# Antibody recognition of a Turicibacter acetyltransferase

The target is [ribosomal protein bS18]-alanine N-acetyltransferase from Turicibacter.

Target sequence: MMIRKMKESDISVLNQIHEELFHQSFNFVDYAAEKMFHYGIVLEDKGEILGYLVGQLVFEMGDLFYIAVNPTKRGNGYGLKLMDKFISDAKCLLAETISLEVRVSNQPAISLYEKCGFLRASVRKNYYSDGEDALLMVYYFNT

Starting antibody Fv, with each chain numbered sequentially: VH: QVQLVQSGAEVKKPGASVKVSCKAFGYTFTFDFIHWVRQAPGQGLEWVGWIYPFNGRTNYAQKFQGRVTMTRDTSISTAYMELSRLRSDDTAVYYCARLSDEQLGLGIWGQGTMVTVSS VL: DIQMTQSPSSVSASVGDRVTIACRASESVKYGANWYQQRPGKAPQLLIYASSKLQSGVPSRFSGSGSGTDFTLTINSLQPEDFATYYCQQLSSRSGTFGGGTKLEIK

The predicted pose of the binder on its target:
Amino acid sequence: MMIRKMKESDISVLNQIHEELFHQSFNFVDYAAEKMFHYGIVLEDKGEILGYLVGQLVFEMGDLFYIAVNPTKRGNGYGLKLMDKFISDAKCLLAETISLEVRVSNQPAISLYEKCGFLRASVRKNYYSDGEDALLMVYYFNT
Amino acid sequence: QVQLVQSGAEVKKPGASVKVSCKAFGYTFTFDFIHWVRQAPGQGLEWVGWIYPFNGRTNYAQKFQGRVTMTRDTSISTAYMELSRLRSDDTAVYYCARLSDEQLGLGIWGQGTMVTVSS
Amino acid sequence: DIQMTQSPSSVSASVGDRVTIACRASESVKYGANWYQQRPGKAPQLLIYASSKLQSGVPSRFSGSGSGTDFTLTINSLQPEDFATYYCQQLSSRSGTFGGGTKLEIK
Repeated sequence: MMIRKMKESDISVLNQIHEELFHQSFNFVDYAAEKMFHYGIVLEDKGEILGYLVGQLVFEMGDLFYIAVNPTKRGNGYGLKLMDKFISDAKCLLAETISLEVRVSNQPAISLYEKCGFLRASVRKNYYSDGEDALLMVYYFNT
Repeated sequence: QVQLVQSGAEVKKPGASVKVSCKAFGYTFTFDFIHWVRQAPGQGLEWVGWIYPFNGRTNYAQKFQGRVTMTRDTSISTAYMELSRLRSDDTAVYYCARLSDEQLGLGIWGQGTMVTVSS
Repeated sequence: DIQMTQSPSSVSASVGDRVTIACRASESVKYGANWYQQRPGKAPQLLIYASSKLQSGVPSRFSGSGSGTDFTLTINSLQPEDFATYYCQQLSSRSGTFGGGTKLEIK
């Protein structure tokens, strides 16, 4: 079992997982190409993709866009492994913060982020298109 | 084609406010910081600040704290810069700009918006 | 806040000359210096980012160097279109300070 950078051959499976979980498309091409600012990692075991994480690292700022674990593989700490890798890599790239927005109803995700050391910062009212509030959470390096 | 297109020239009296728009084309607006830079006639470039359209976070140069407000409307891919309590030395061309792809420099610029503050 | 001191404020030079413009930061610049060219009535154009990396489409007669606090832009064999104003910049998530500019004029 290993965490590695995204590659082009992952895209078909990543699309499948992303559509199932988020019911929308996402363009993984620049993440698979390892373009600057594009942070993309995959957790795999014996050639099977168990989950992924995509975000952005620009100057001192990191942002988490999506984290996903294959629904059939949940409950094994794979989300935590992906988050720990992102935080470690962001520290090596001298990030000062990592920020994210999450639906206030998404308690499993909020619990994961708090376990990683993210702090609740503010609530963005009616942030999502269906009217749900977003919770802004921030991880601070070197506190 | 990636481009930033700004609103037209404005003439304002001292004490008024101005709101300049910057509409993005050809890329995913939400994931690239929009910087604002101004230039008074015959003068150098002056950084005003940035907005991150994804979450609306802003950062302003100290000189403009308390007078500038940057906002965005992601549904129309547009960033705004509003400057209040205008004075004659705010007369300048105001530019929006973003980073070039894979580069740590401002490689994509709007055409500029002239704001003239005169009594 | 990081200050960027650019020198000289103006240069007179002839087509074919070599020109060097200096920029000094008040403290170490983490992401290097950027360099811009601006012609009258036009938006600035990025020439150099990260101190020495050439923006796509910029002629090879432009080069940048430096690290820490001291940066230079060099233009080899000036062309008529190079007579413009040049700005250095430090850019990070915290600020984007420009130097005062260097006007390059025909001699």

Nothing here has been measured; every structure and every effect on binding is a computed prediction.

## Step 1. VL S92W

The first mutation is VL S92W, and predicted binding worsens greatly. VL Ser92, in CDR-L3, only grazes target Phe59 and Glu60. With tryptophan there, the model cannot place the antibody reliably, so new contacts cannot be read. The indole may be too bulky for this site. The starting design remains the parent sequence.

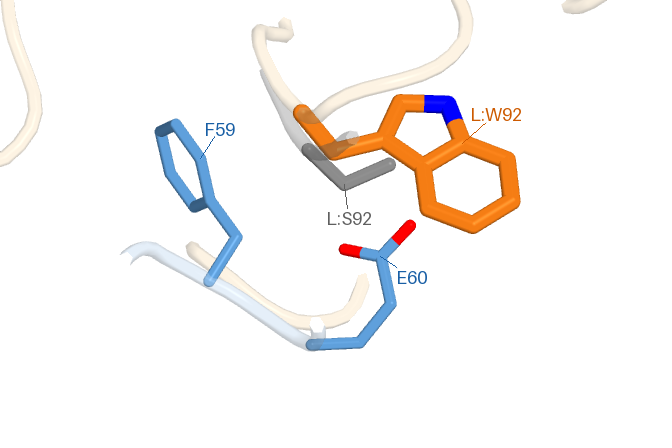
VL S92W beside target Phe59 and Glu60, with the old side chain gray, the new one orange and target residues blue. Throughout, dashed lines are the polar contacts of just the one model drawn; some don't hold up in repeat predictions, and the text doesn't count them.

## Step 2. VH S100R

For VH S100R, the model reports impaired binding. Serine and arginine alike make only marginal contact with target Phe37 from this CDR-H3 position. The neighbours change, however: VH Glu102 loses target Lys35 and Met36, while VH Asp101 meets target His38 and approaches the like charge of Asp30. Lost packing and repulsion could explain the cost, and the mutation is dropped.

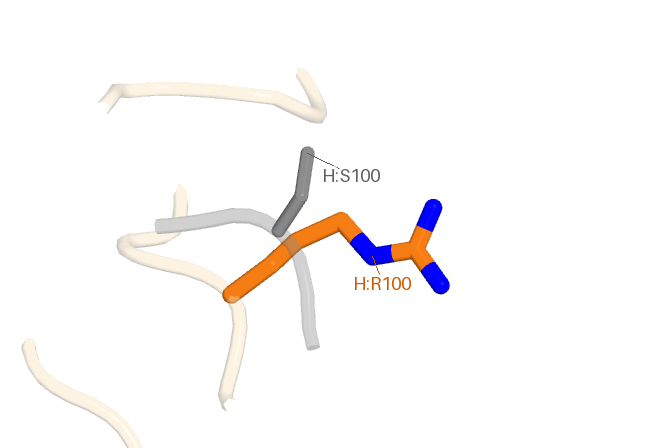
VH S100R, with no target residue near enough to be drawn.

## Step 3. VH Y52F, VH E102D and VL S92K

In the variant combining VH Y52F, VH E102D and VL S92K, the predicted interaction is strengthened. Without its hydroxyl, VH residue 52 in CDR-H2 trades a hydrogen bond to target Gln56 for packing against Gln56 and Phe65. The shorter VH Asp102 keeps contact with target Lys35 and Met36 and adds a hydrogen bond to the Met36 backbone. VL Lys92 stays peripheral.

Elsewhere, VH Thr28 gains a hydrogen bond to target Asn27, and VL Ser93 loses one to target Glu60. No single mutation can be credited, and all three enter the parent sequence.

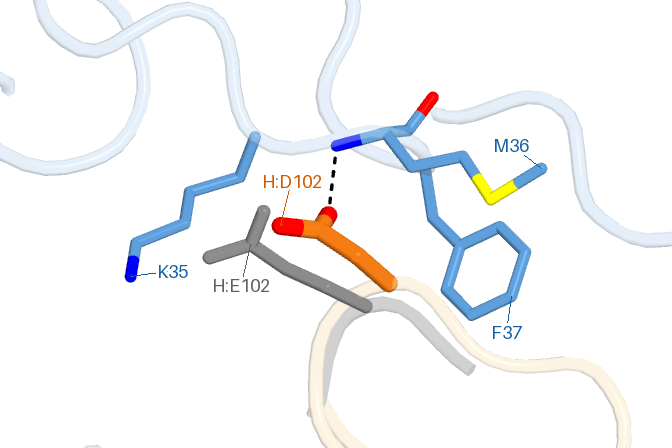
VH E102D with target Lys35, Met36 and Phe37.

## Step 4. VL K92F

According to the prediction, the VL K92F variant binds far worse than the parent sequence. The ring merely brushes target Glu60, while the adjacent VL Ser93 and VL Arg94 lose hydrogen bonds to the target's Val58 backbone and Glu60, respectively. As with tryptophan, an aromatic group may disturb CDR-L3 while offering little in return. Lysine is retained.

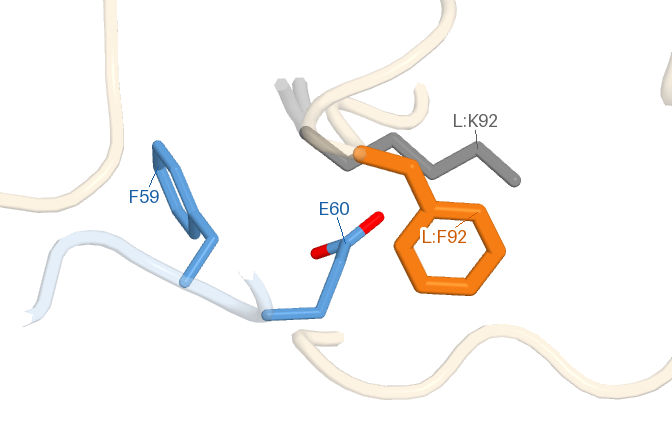
VL K92F with target Phe59 and Glu60.

## Step 5. VH T28I, VH L99H and VL L91K

Under VH T28I, VH L99H and VL L91K, modelled binding is severely impaired. No dependable structure emerges, so only the old contacts offer clues. Isoleucine cannot reproduce the hydrogen bond from VH Thr28 in CDR-H1 to target Asn27. VH Leu99 and VL Leu91 rest against target Phe37 and Phe59, respectively, nonpolar rings that probably suit leucine better than polar or charged replacements. None of the mutations is kept.

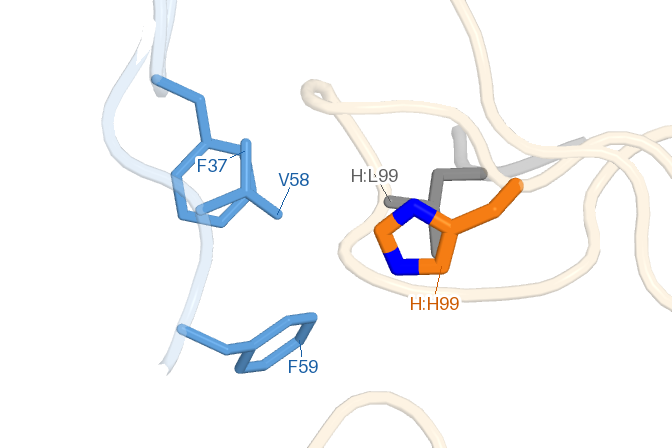
VH L99H with target Phe37, Val58 and Phe59.

## Step 6. VH D102W and VL K92Y

Given VH D102W and VL K92Y, the model expects diminished binding. VH Asp102 lies against target Lys35 and Met36 and hydrogen-bonds to the Met36 backbone, whereas tryptophan, despite its size, only skims Met36. VL Tyr92 engages the target as little as lysine does. VH Arg57 also loses a salt bridge to target Glu101. Either mutation may contribute, and both are discarded.

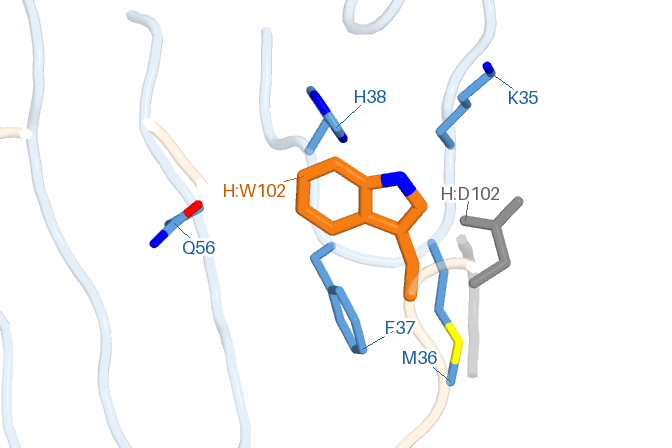
VH D102W with target Lys35, Met36, Phe37, His38 and Gln56.

## Step 7. VH F31Y

The mutation here is VH F31Y, and computed binding worsens. In CDR-H1, VH Phe31 contacts target Phe26 and Phe65. Tyrosine keeps only Phe26, and the nearby hydrogen bond from VH Thr28 to target Asn27 disappears. A hydroxyl is costly to bury without a partner, which may make it a poor fit among these rings. Phenylalanine stays.

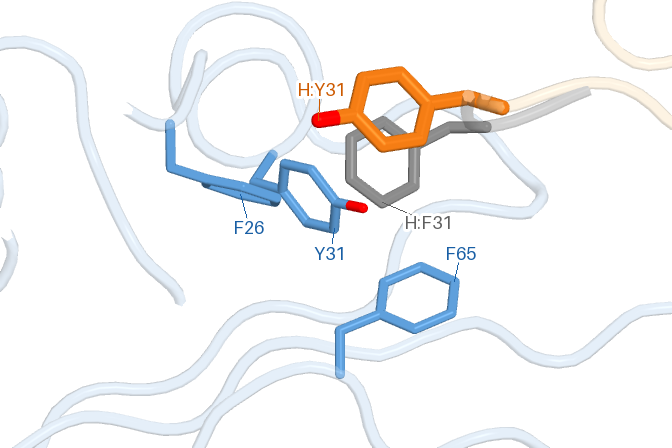
VH F31Y with target Phe26, Tyr31 and Phe65.

## Step 8. VH N55D, VL L91A and VL S93Y

For VH N55D, VL L91A and VL S93Y together, the model reports greatly impaired binding. The variant's placement is too uncertain to show contacts. In the parent sequence, VH Asn55 in CDR-H2 touches target Glu101, which might repel an aspartate. Alanine would shorten the reach of VL residue 91 toward target Phe59, and tyrosine adds bulk where VL Ser93 meets target Val58, Glu60 and Met61. These possible causes are confounded, and the set is dropped.

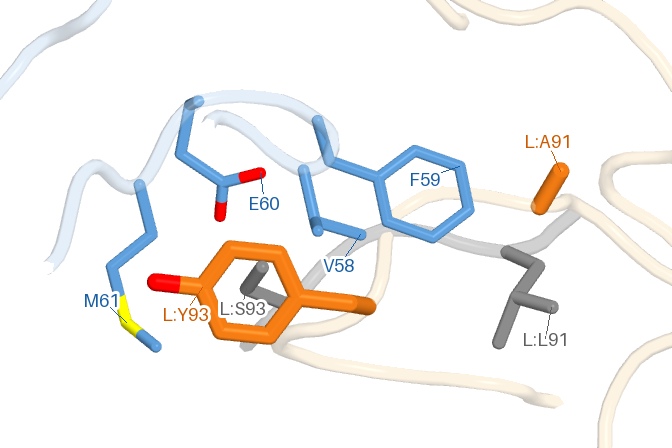
VL S93Y and VL L91A, overlaid on the parent's pose, with target Val58, Phe59, Glu60 and Met61.

## Step 9. VH L99V

In the VH L99V variant, the predicted interaction is much weakened. Leucine reaches target Phe37 from CDR-H3, but valine, a carbon shorter, makes no lasting target contact. Hydrogen bonds elsewhere also lapse, including that from VH Asp102 to the target's Met36 backbone. Hydrophobicity without sufficient reach appears inadequate here, and leucine is retained.

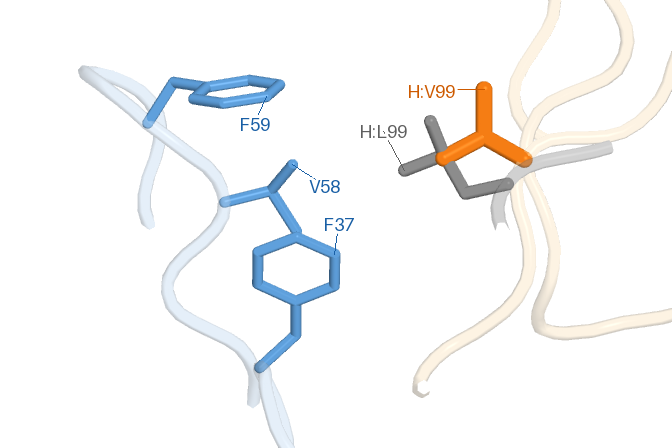
VH L99V with target Phe37, Val58 and Phe59.

## Step 10. VL S93Y

According to the prediction, the VL S93Y variant binds about as well as the parent sequence. Tyrosine keeps the main-chain hydrogen bond to target Glu60 and the contact with Met61, and exchanges a bond to the Val58 backbone for packing against Glu60. Gains and losses seem to balance, and the mutation is not adopted. Its tolerance suggests that the loss in step 8 involves the other mutations or their combination with it.

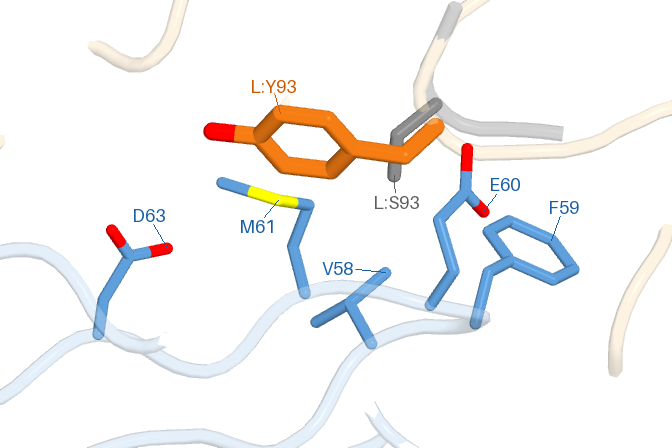
VL S93Y with target Val58, Phe59, Glu60, Met61 and Asp63.

## Step 11. VL K92S

Under VL K92S, predicted binding is improved. The restored serine still has little contact with target Phe59 and Glu60, so the effect is probably indirect. VL Ser93 regains its side-chain hydrogen bond to target Glu60 while releasing the Val58 backbone, and VL Arg94 loses its main-chain bond to target Glu60. Serine enters the parent sequence. The result implies that the gain in step 3 comes from one or both VH mutations.

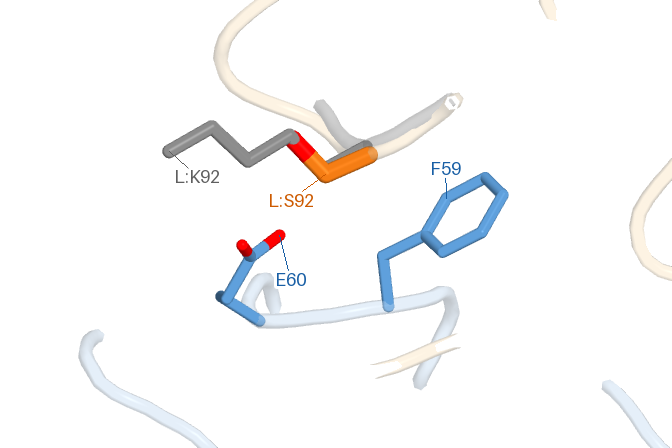
VL K92S with target Phe59 and Glu60.

## Step 12. VH R57S and VL S92K

Given VH R57S and VL S92K, the model expects sharply diminished binding. Although close to the like charge of target Arg124, VH Arg57 in CDR-H2 forms salt bridges with target Asp63 and Glu101 and a hydrogen bond with Ser99. Serine gives these up and scarcely reaches Arg124. VL Lys92 is already disfavored by step 11, and leaving the acidic patch unpaired plausibly adds to that cost. Neither mutation is kept.

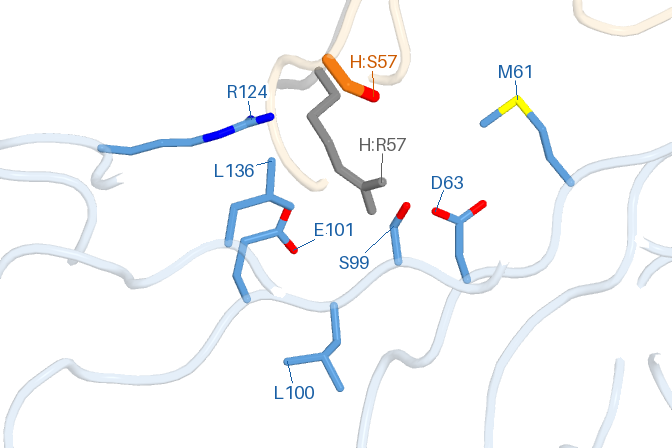
VH R57S with target residues including Asp63, Ser99, Glu101 and Arg124.

## Step 13. VH F31Y, VH R57W and VL R94N

This step combines VH F31Y, VH R57W and VL R94N, and predicted binding worsens greatly. VH Trp57 lies against target Met61, Ser99 and Leu136 but cannot replace arginine's salt bridges. VL Asn94 likewise forfeits the CDR-L3 salt bridge to target Glu96. VH Tyr31, unfavorable alone in step 7, exchanges target Tyr31 and His38 for Phe65. New salt bridges from VL Lys30 to target Glu60 and Glu96 apparently do not compensate, and the parent sequence stands.

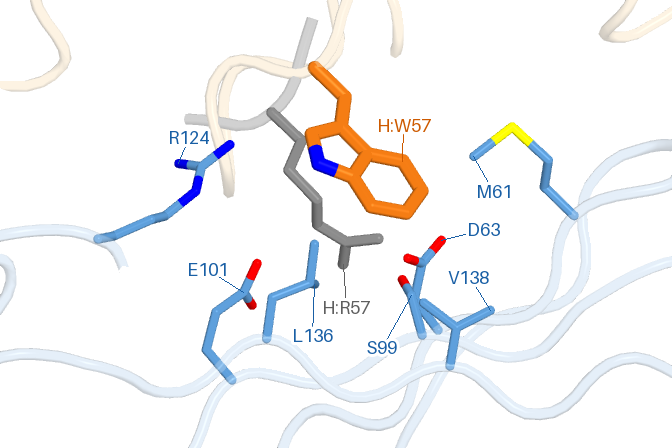
VH R57W with target residues including Met61, Asp63, Ser99, Glu101 and Leu136.

## Step 14. VH D32H and VH F54Y

For VH D32H with VH F54Y, the model reports improved binding. In CDR-H1, VH Asp32 has no persistent target contact, whereas histidine lightly touches target His38. In CDR-H2, VH Tyr54 gives up phenylalanine's contact with target Tyr66, but stays against Phe65 and adds a hydrogen bond to its backbone. A hydroxyl with a partner is a plausible benefit, although removing the aspartate's charge may also matter. Both mutations join the parent sequence.

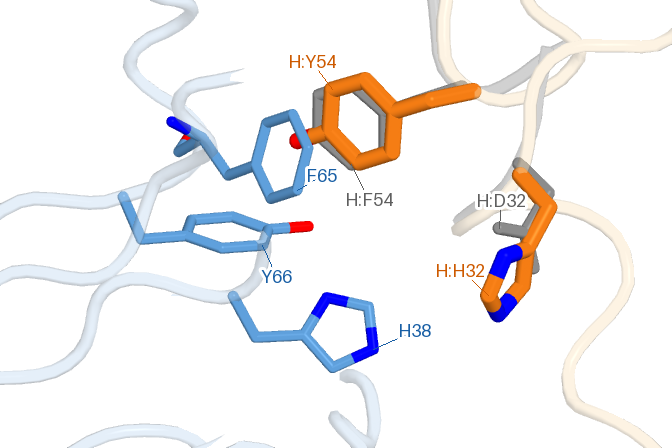
VH F54Y and VH D32H with target His38, Phe65 and Tyr66.

## Step 15. VH W50Y, VH Q103L and VL Y31R

In the variant carrying VH W50Y, VH Q103L and VL Y31R, the modelled interaction is greatly weakened. VH Tyr50 in CDR-H2 still meets target Met61, and VH Leu103 in CDR-H3 remains peripheral. In CDR-L1, VL Arg31 keeps contact with target Phe59, hydrogen-bonds to its backbone instead of that of Glu60, and gains a salt bridge to Glu60. Neighbouring VL Lys30 loses its hold on target Leu94, but the contacts do not readily explain so large a decline. The set is discarded.

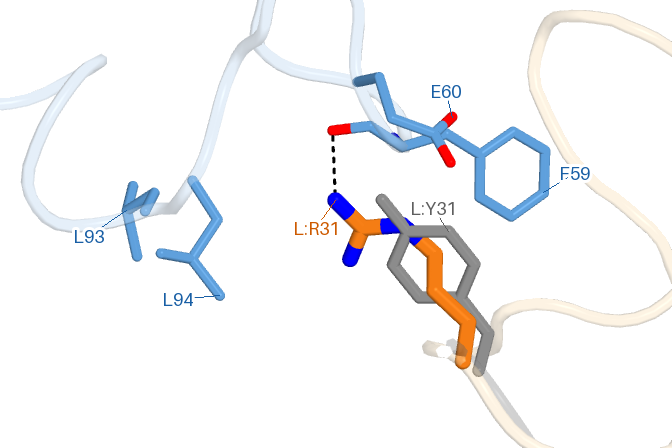
VL Y31R with target Phe59, Glu60, Leu93 and Leu94.

## Step 16. VH F31K, VH Q103E and VH L104G

Under VH F31K, VH Q103E and VH L104G, computed binding is severely impaired. VH Phe31 now nestles among target Phe26, Asn27, Asp30, Tyr31 and His38, while lysine contacts only Phe65. Glycine removes the CDR-H3 side chain with which VH Leu104 covers target Met36, Phe37 and Phe59. VH Glu103, like glutamine, stays at the margin. Lost nonpolar packing at either site could be responsible, and nothing is carried forward.

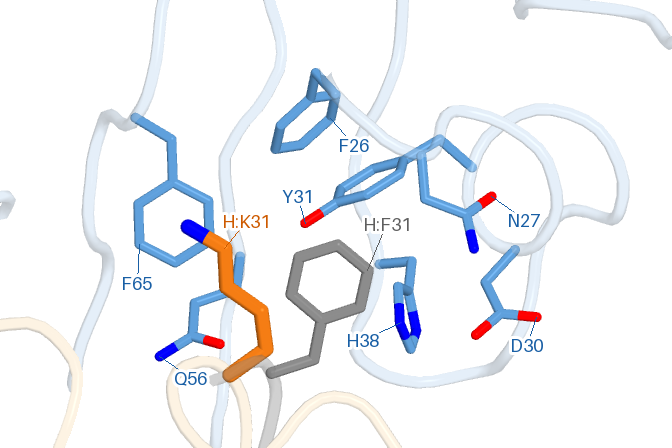
VH F31K with target residues including Phe26, Tyr31, His38 and Phe65.

## Step 17. VH F31R

Given VH F31R alone, the model expects greatly diminished binding. Arginine contacts target Phe26 and Phe65 but abandons Asn27, Asp30, Tyr31 and His38, and VH Thr28 loses its hydrogen bond to target Asn27. Together with the tyrosine and lysine variants, this suggests that the site prefers a wholly nonpolar ring. The parent sequence is unchanged.

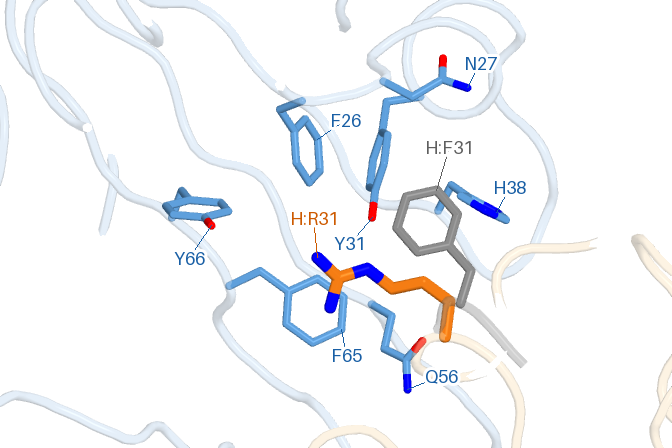
VH F31R with target residues including Phe26, Asn27, Tyr31, His38 and Phe65.

## The resulting design and what the target favors

The best design is the parent sequence from step 14, carrying VH D32H, Y52F, F54Y and E102D with the original VL. It is predicted to bind far better than the starting design, and its interface is modelled with confidence.

Final sequence: VH: QVQLVQSGAEVKKPGASVKVSCKAFGYTFTFHFIHWVRQAPGQGLEWVGWIFPYNGRTNYAQKFQGRVTMTRDTSISTAYMELSRLRSDDTAVYYCARLSDDQLGLGIWGQGTMVTVSS VL: DIQMTQSPSSVSASVGDRVTIACRASESVKYGANWYQQRPGKAPQLLIYASSKLQSGVPSRFSGSGSGTDFTLTINSLQPEDFATYYCQQLSSRSGTFGGGTKLEIK

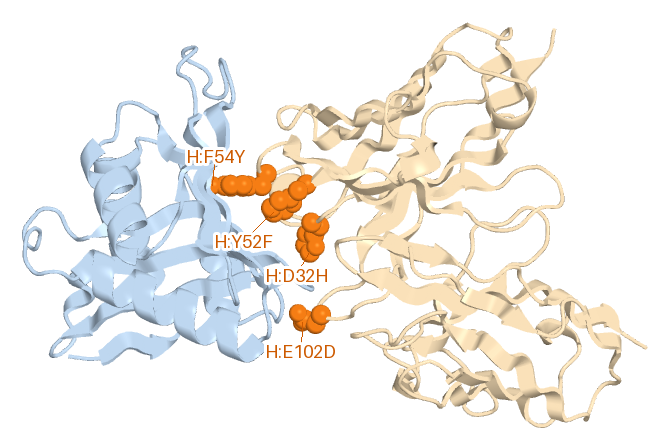
The final complex, with the target pale blue, the binder pale orange and side chains that differ from the start as orange spheres.

The predictions favor nonpolar side chains of adequate reach against the target's rings. Single mutations support phenylalanine at VH 31, near target Phe26 and Tyr31, and leucine at VH 99, against target Phe37 and Phe59. Contacts and combined mutations suggest also keeping VH Leu104, VL Leu91 and VL Tyr31 around target Phe59, and VH Trp50 against target Met61.

Around this core, the favored design sets VH Phe52 and VH Tyr54 against target Phe65, and hydrogen-bonds to the target backbone through VH Tyr54 and VH Asp102. Target acids receive complementary partners: VH Arg57 for Asp63, VL Arg94 for Glu96 and VL Ser93 for Glu60, though tyrosine is tolerated at VL 93. Serine fares best of the residues tried at VL 92.

The predictions argue against bulky residues at VL 92 and arginine at VH 100, even though both positions hardly meet the target. They also disfavor polar or charged groups at VH 31, shortening the interface leucines, and removing the arginines that face the target's acids.